Biochemist: The target is a glycosyltransferase from Companilactobacillus: MTKEAYIIFSKIPEPGYVKTRLQPDLSAEESARVQLIMLNKLIRNSKELSKSMTIFFAYQGFDNLITSRFLSGLPSFIHTFPQKQGSLGMKMSSAIQNVQDQGFGHVILTGSDVPQLNSEIIYKANESLNTNNIVLGPTYDGGYYLFGTSIYNVDPYLNTDISWSTSSVLDTTINLIHESNQKLYLMPTMVDVDFKADLNKVKEYVEE

The starting design is a 65-residue minibinder: MTKEEIKEIFEKGKEVYDEAYKNGDEPEAYKAMVDYLFDELPDDEETDYAMDNFLFDFLKNGGKN

Structure prediction before any mutation:
């Protein structure tokens, strides 16, 4: 029997600690507000997922008061834990391992900065793990928005010498997976949030 | 629900926060307010946007009225 988990992997949005590709065009407050809106949308959409998956929030907080308040306001079905220190790859791998150590056979991890992300994407990624070892959701800038696994110990693909924040992250990760003879599924490619377009999309969804 | 009705619910939410803070700590008071807002607001995208902006301002201001 396979237990299935979804990890929302995100910083708690605070001015000056949440970066976007267009942060120079926006104030620190505006950037944090947009990130909060996207994170809360993802959290609300996870309610549907919670009917069949266990939902985790792996957070990085900066101000203790803001962190405490944000965590206390989360829906009760969300299980929270802090990210470990280290590189992005170490943080992601340790978050996945923490959940795998609780007996979850399918673990899907995403960030919160892709507004196209919805429960249908998470369900499809989870379904792909019935016949694949790893699932990736690529972004056009050469990274990925989603990493999912049905195999234990993903350090070889995450906690290794990867030049994070470069256009080579996706290709490097794919090569590592293939070199290990693991079966890979690719989700649709998406765009990371461009702040100008994302404000309009967020407002568009609300105004419907 | 009208924007004015939503504003009234936010004001009542602040009252819930203030009352709970008398009897507990700040994170518990914040949770009581959020629970109130979830109970009173419809589950739709328009009110979700309004609530997110309200909560952002509340989180930034440390819960002060």
């Amino acid at each position: 029997m396979t237990k299935e988990a979804y990890i929302i992997f995100s910083k708690i949005p605070e001015p000056g600690y949440v970066k976007t590709r267009l942060q120079p065009d926006l104030s620190a407050e505006e950037s944090a507000r947009v990130q909060l809106i996207m994170l809360n949308k993802l959290i609300r959409n996870s309610k549907e997922l919670s009917k069949s998956m266990t939902i985790f929030f792996a957070y990085q907080g900066f101000d203790n008061l803001i962190t405490s308040r944000f965590l206390s306001g989360l829906p009760s079905f969300i299980h929270t834990f802090p990210q470990k220190q280290g590189s992005l790859g170490m943080k992601m791998s340790s978050a996945i391992q923490n959940v795998q150590d609780q007996g979850f056979g399918h673990v899907i991890l995403t960030g919160s900065d892709v507004p196209q992300l919805n429960s249908e994407i998470i369900y499809k990624a989870n379904e792909s793990l019935n016949t694949n070892n790893i699932v990736l959701g690529p972004t056009y800038d050469g990274g990925y928005y989603l990493f999912g696994t049905s195999i234990y110990n993903v350090d070889p693909y995450l906690n290794t010498d990867i030049s994070w924040s470069t256009s080579s992250v996706l290709d490097t990760t794919i090569n590592l997976i293939h070199e290990s003879n693991q079966k890979l599924y690719l989700m649709p490619t998406m765009v990371d949030v461009d702040f100008k377009a994302d404000l309009n999309k967020v407002k568009e969804y609300v105004e419907e | 629900m009208t924007k004015e009705e939503i504003k009234e619910i936010f004001e009542k939410g602040k009252e819930v926060y203030d009352e709970a803070y008398k009897n507990g700590d700040e994170p518990e008071a914040y949770k009581a307010m959020v629970d109130y807002l979830f109970d009173e607001l419809p589950d739709d995208e328009e009110t979700d946007y309004a609530m997110d902006n309200f909560l952002f301002d509340f989180l930034k201001n440390g819960g002060k009225n």

How does it sit?

Structural biologist: Its helix 2 lies against target Arg69, Ser72 and Gly73. Helix 3 runs along target Glu29 through Arg44, forming salt bridges and setting its Phe56 against target Ala32 and Leu36. These structures and all effects on binding are computed, so treat them as informed guesses rather than measurements.

Biochemist: In helix 2, binder Glu26 forms a salt bridge with target Arg69, and binder Tyr30 touches that arginine and Gly73. Would E26Y/Y30F tighten or loosen the grip?

Structural biologist: Loosen it greatly, by prediction. No reliable binding position emerges. Losing the acid may matter, but the mutations can't be separated.

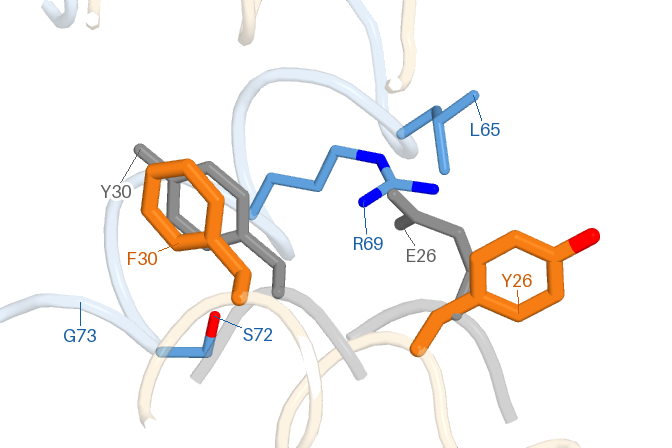
E26Y/Y30F near target Leu65, Arg69, Ser72 and Gly73, with old side chains gray, new ones orange and target residues blue. Here and below, any dashes link polar atoms that lie close in one sampled model; the text counts only contacts that most of the models share.

Biochemist: Binder Leu59, in helix 3, rests against target Arg69 and hydrogen-bonds to it through the backbone. Is L59M likely to make the binder stickier?

Structural biologist: Yes, predicted stickier, so this becomes the parent sequence. Methionine keeps those contacts and adds target Leu36, Ile66 and Phe70. Its longer, flexible chain probably reaches further into that hydrophobic patch.

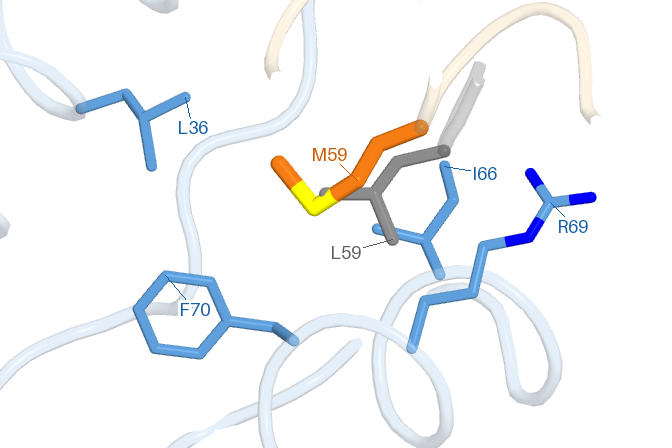
L59M with target Leu36, Ile66, Arg69 and Phe70.

Biochemist: Binder Phe38, in helix 2, has no lasting target contact. Does F38Y make it stickier?

Structural biologist: No, about equally sticky in the model, so the parent stays. Tyrosine only grazes target Arg44, apparently too lightly to matter.

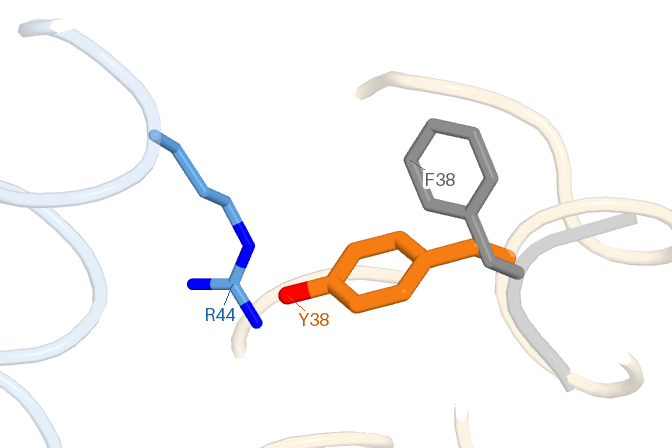
F38Y with target Arg44.

Biochemist: Binder Glu46, in helix 3, just brushes target Lys201. Would E46A tighten or loosen the grip?

Structural biologist: It is predicted to loosen it sharply. Alanine makes no stable contact, the binder shifts, and its Tyr49 loses target Ile37 and Asp198. The acid may help orient the helix, though so faint a contact hardly explains the drop.

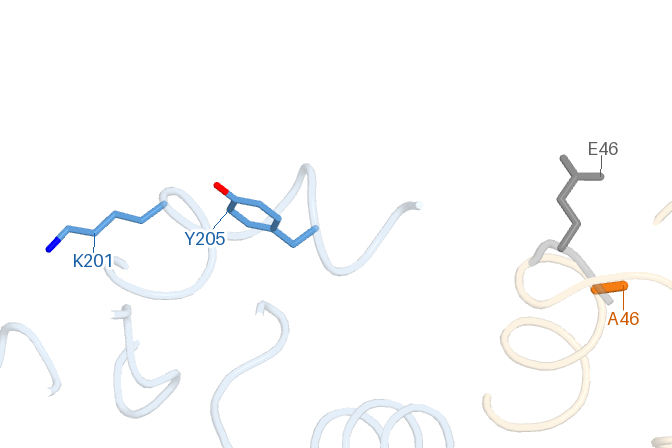
E46A with target Lys201 and Tyr205.

Biochemist: Binder Phe58, in helix 3, hydrogen-bonds to target Arg69 through its backbone. Is F58D likely to be stickier?

Structural biologist: No, likely far less sticky, and the model finds no convincing placement. Aspartate has the same backbone, so that bond doesn't explain it. Perhaps the ring supports the binder's own fold.

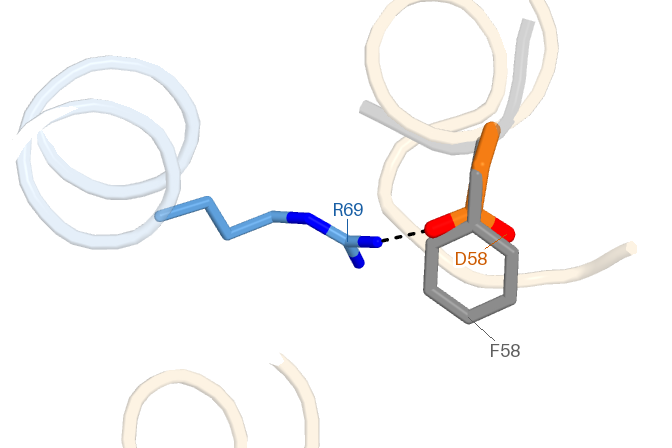
F58D with target Arg69.

Biochemist: Binder Glu26 pairs with target Arg69, while binder Glu45, in helix 3, grazes target Lys41. Does E26F/E45A make it stickier?

Structural biologist: No, much less sticky, as computed. Phenylalanine still leans on the arginine but cannot form a salt bridge, and alanine has no lasting contact. Removing either acid from beside a positive charge could contribute.

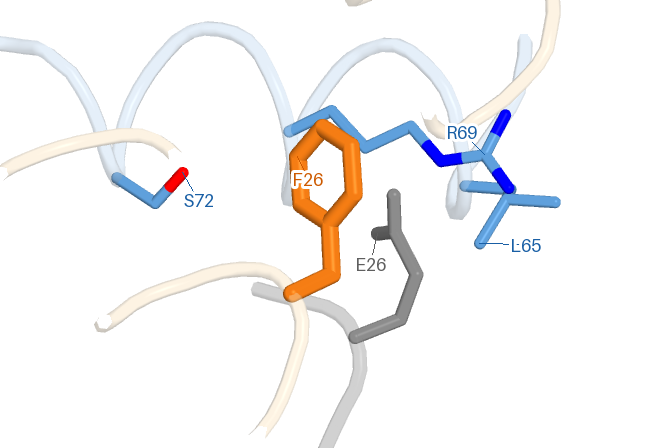
E26F with target Leu65, Arg69 and Ser72.

Biochemist: Binder Lys60, late in helix 3, has a salt bridge to target Glu29. Would K60I tighten or loosen the grip?

Structural biologist: Tighten it, the prediction says, and it joins L59M in the parent sequence. Isoleucine gives up the bridge and nestles against target Pro15 and Ile66. Covering those nonpolar surfaces is probably worth more than the charge pair.

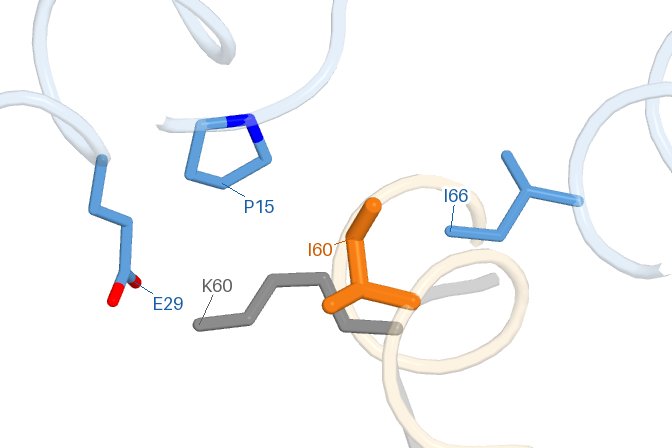
K60I with target Pro15, Glu29 and Ile66.

Biochemist: Back to binder Glu26 and its bridge to target Arg69. Is E26A likely to be stickier?

Structural biologist: No, likely less sticky. Alanine only skims target Leu65 and Arg69. This mutation comes alone, so it is better evidence that the acidic side chain helps.

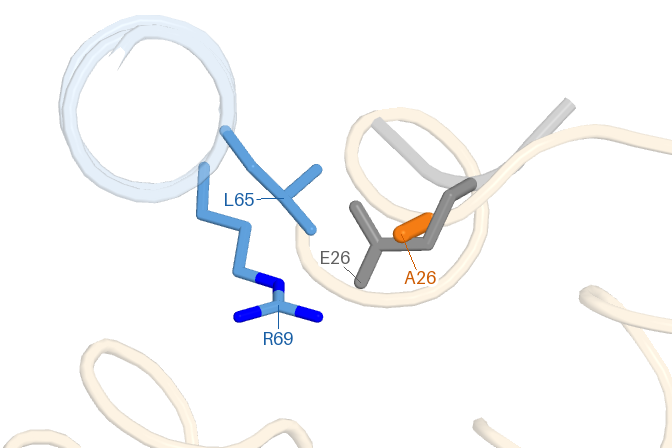
E26A with target Leu65 and Arg69.

Biochemist: Binder Met59 sits against target Leu36, Ile66 and Phe70. Does M59Q make it stickier?

Structural biologist: No, the model has it less sticky. Glutamine keeps target Ile66 and the backbone bond to Arg69, but loses Leu36 and Phe70. It is about as long as methionine, so its polar amide is the probable mismatch.

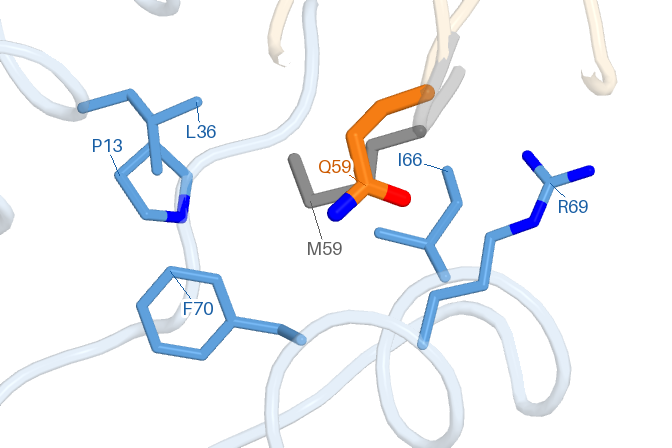
M59Q with target Pro13, Leu36, Ile66, Arg69 and Phe70.

Biochemist: Binder Glu26 still pairs with target Arg69, and binder Phe54, in helix 3, lightly touches target Tyr205. Would E26D/F54L tighten or loosen the grip?

Structural biologist: It is expected to tighten it, and both mutations enter the parent sequence. Aspartate keeps the salt bridge and also meets target Leu65. Leucine makes no regular contact, but binder Tyr49 now rests on target Val202 and Tyr205, and binder Glu45 pairs with target Lys41. The binder may seat better, though neither mutation can be credited alone.

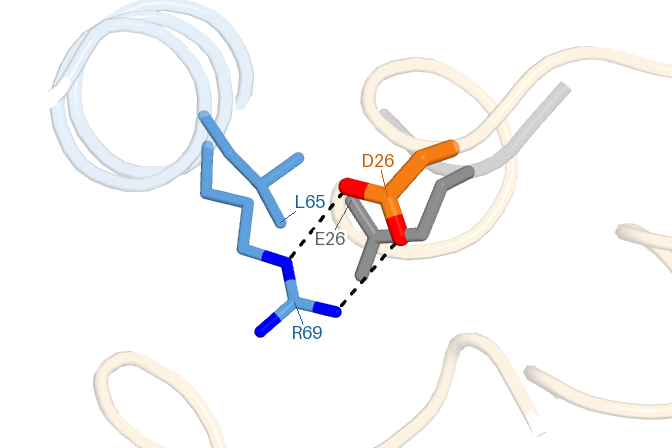
E26D with target Leu65 and Arg69.

Biochemist: Binder Ile60 lies against target Pro15 and Ile66. Is I60Y likely to be stickier?

Structural biologist: No, likely less sticky. Tyrosine keeps both, touches target Glu14 and hydrogen-bonds to the backbone of target Pro13. But binder Met59 loses target Leu36, and binder Tyr49 loses target Val202. The bulky ring may nudge helix 3 out of place.

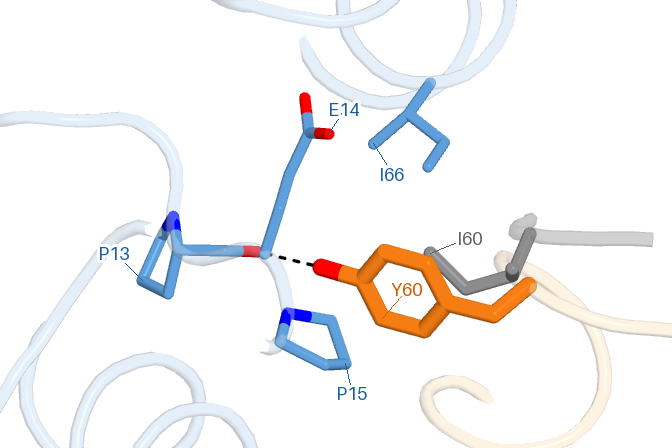
I60Y with target Pro13, Glu14, Pro15 and Ile66.

Biochemist: Binder Glu46 now rests on target Tyr205, and binder Ile60 on target Pro15 and Ile66. Does E46F/I60A make it stickier?

Structural biologist: No, less sticky by prediction. Phenylalanine finds no stable partner, and alanine only brushes target Pro15, Ile66 and Arg69. Alanine may be too small, but the lost glutamate could equally be responsible.

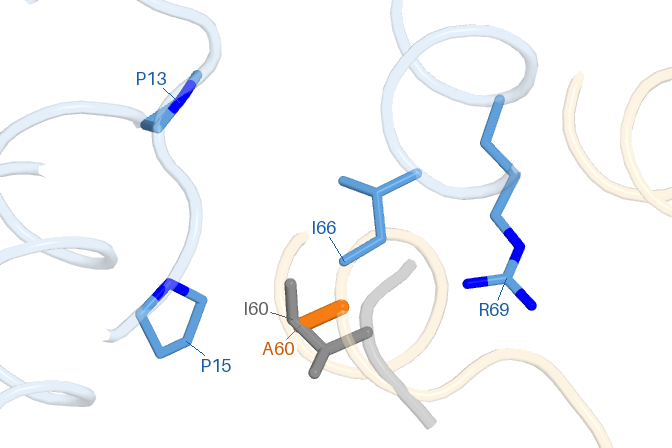
I60A with target Pro13, Pro15, Ile66 and Arg69.

Biochemist: Binder Lys7, in helix 1, has no lasting target contact. Would K7Q tighten or loosen the grip?

Structural biologist: Neither, likely, so the parent stands. Glutamine also stays off the target, which presumably explains the indifference.

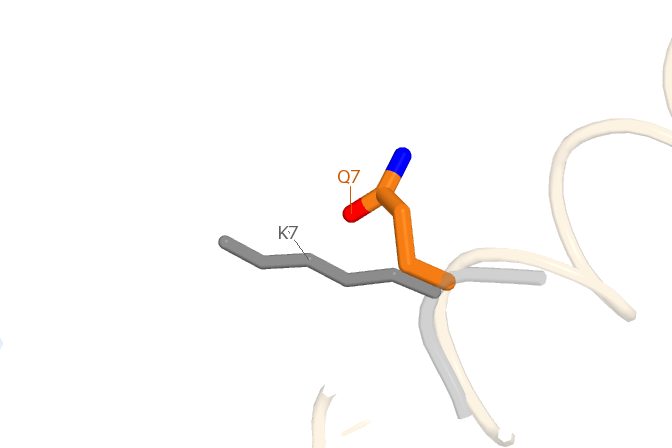
K7Q, with no target residue near enough to draw.

Biochemist: Binder Ile6, in helix 1, is off the interface. Binder Pro27, in helix 2, touches target Ser68 and makes a backbone hydrogen bond to target Ser72. Is I6V/P27S likely to be stickier?

Structural biologist: No, likely unchanged, and neither is kept. Valine stays clear of the target. Serine loses the Ser68 contact but preserves the backbone bond, which may be what counts.

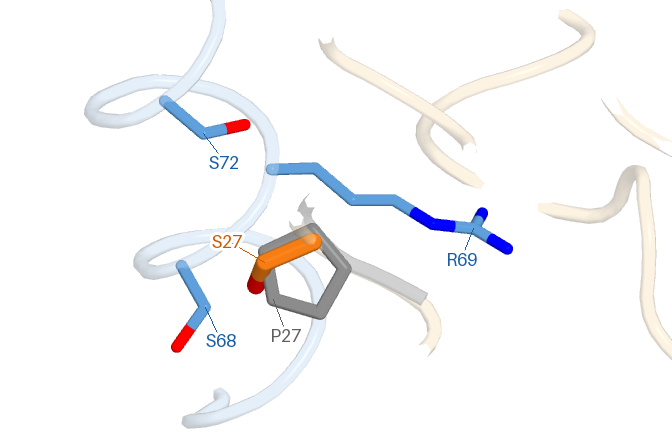
P27S with target Ser68, Arg69 and Ser72.

Biochemist: Again, binder Ile60 sits on target Pro15 and Ile66. Does I60V make it stickier?

Structural biologist: No, about equally sticky as modelled, so isoleucine stays. Valine reaches the same partners, suggesting that a compact, branched hydrophobic side chain is enough.

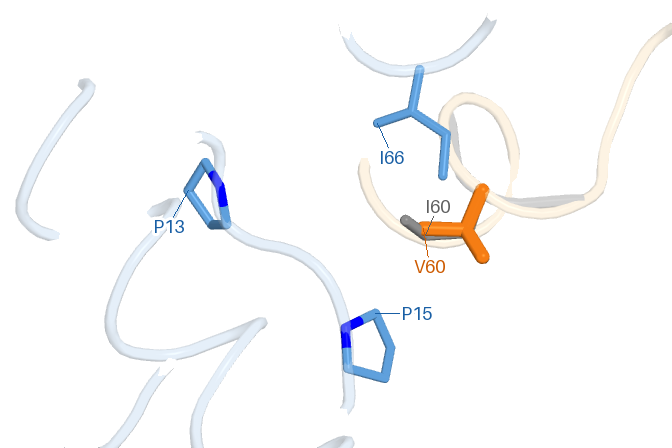
I60V with target Pro13, Pro15 and Ile66.

Biochemist: Binder Tyr36, in helix 2, makes no regular target contact. Would Y36F tighten or loosen the grip?

Structural biologist: Neither, by prediction, and it isn't adopted. Phenylalanine doesn't engage the target either, so the hydroxyl seems dispensable.

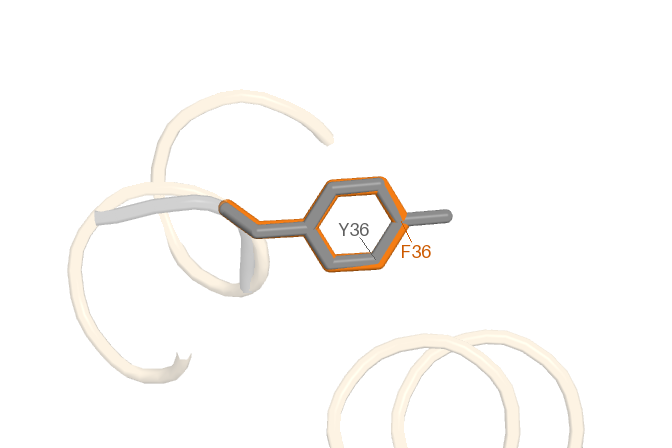
Y36F, with no target residue near enough to draw.

Biochemist: Which design comes out best overall?

Structural biologist: The one carrying E26D/F54L/L59M/K60I. It is predicted to bind far better than the start, with a confidently modelled interface: MTKEEIKEIFEKGKEVYDEAYKNGDDPEAYKAMVDYLFDELPDDEETDYAMDNLLFDFMINGGKN

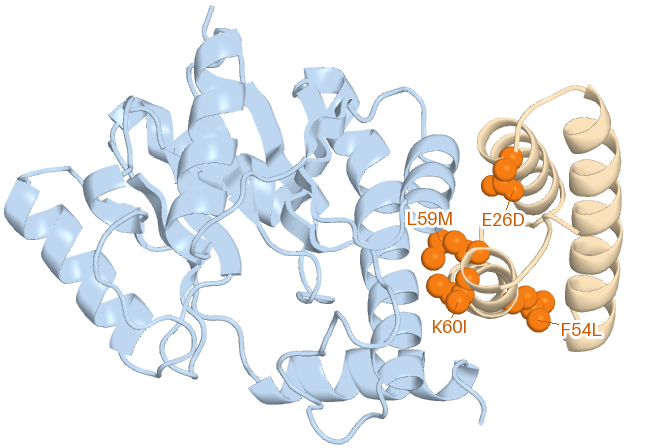
The final complex, with the target pale blue, the binder pale orange and side chains that differ from the start as orange spheres.

Biochemist: So what does this target want from a binder?

Structural biologist: The predictions favor hydrophobic side chains of the right size late in helix 3: methionine at binder position 59 for target Leu36, Ile66 and Phe70, and isoleucine or valine at 60 for target Pro15 and Ile66. They also favor an acid at binder position 26, facing target Arg69, and keeping binder Glu46 and Phe58, though the reasons for those last two are unclear.

Other binder residues carry the modelled interface but were never varied. Phe56 lies against target Ala32 and Leu36, and Tyr49 against target Ile37 and Tyr205. Asp48 and Asp52 pair with target Arg44, and Asp57 with target Arg33.

The predictions argue against removing the acid at binder position 26, or placing alanine at 46, aspartate at 58, a polar side chain at 59, or lysine or a bulky ring at 60. Conservative mutations away from the interface are expected to offer little.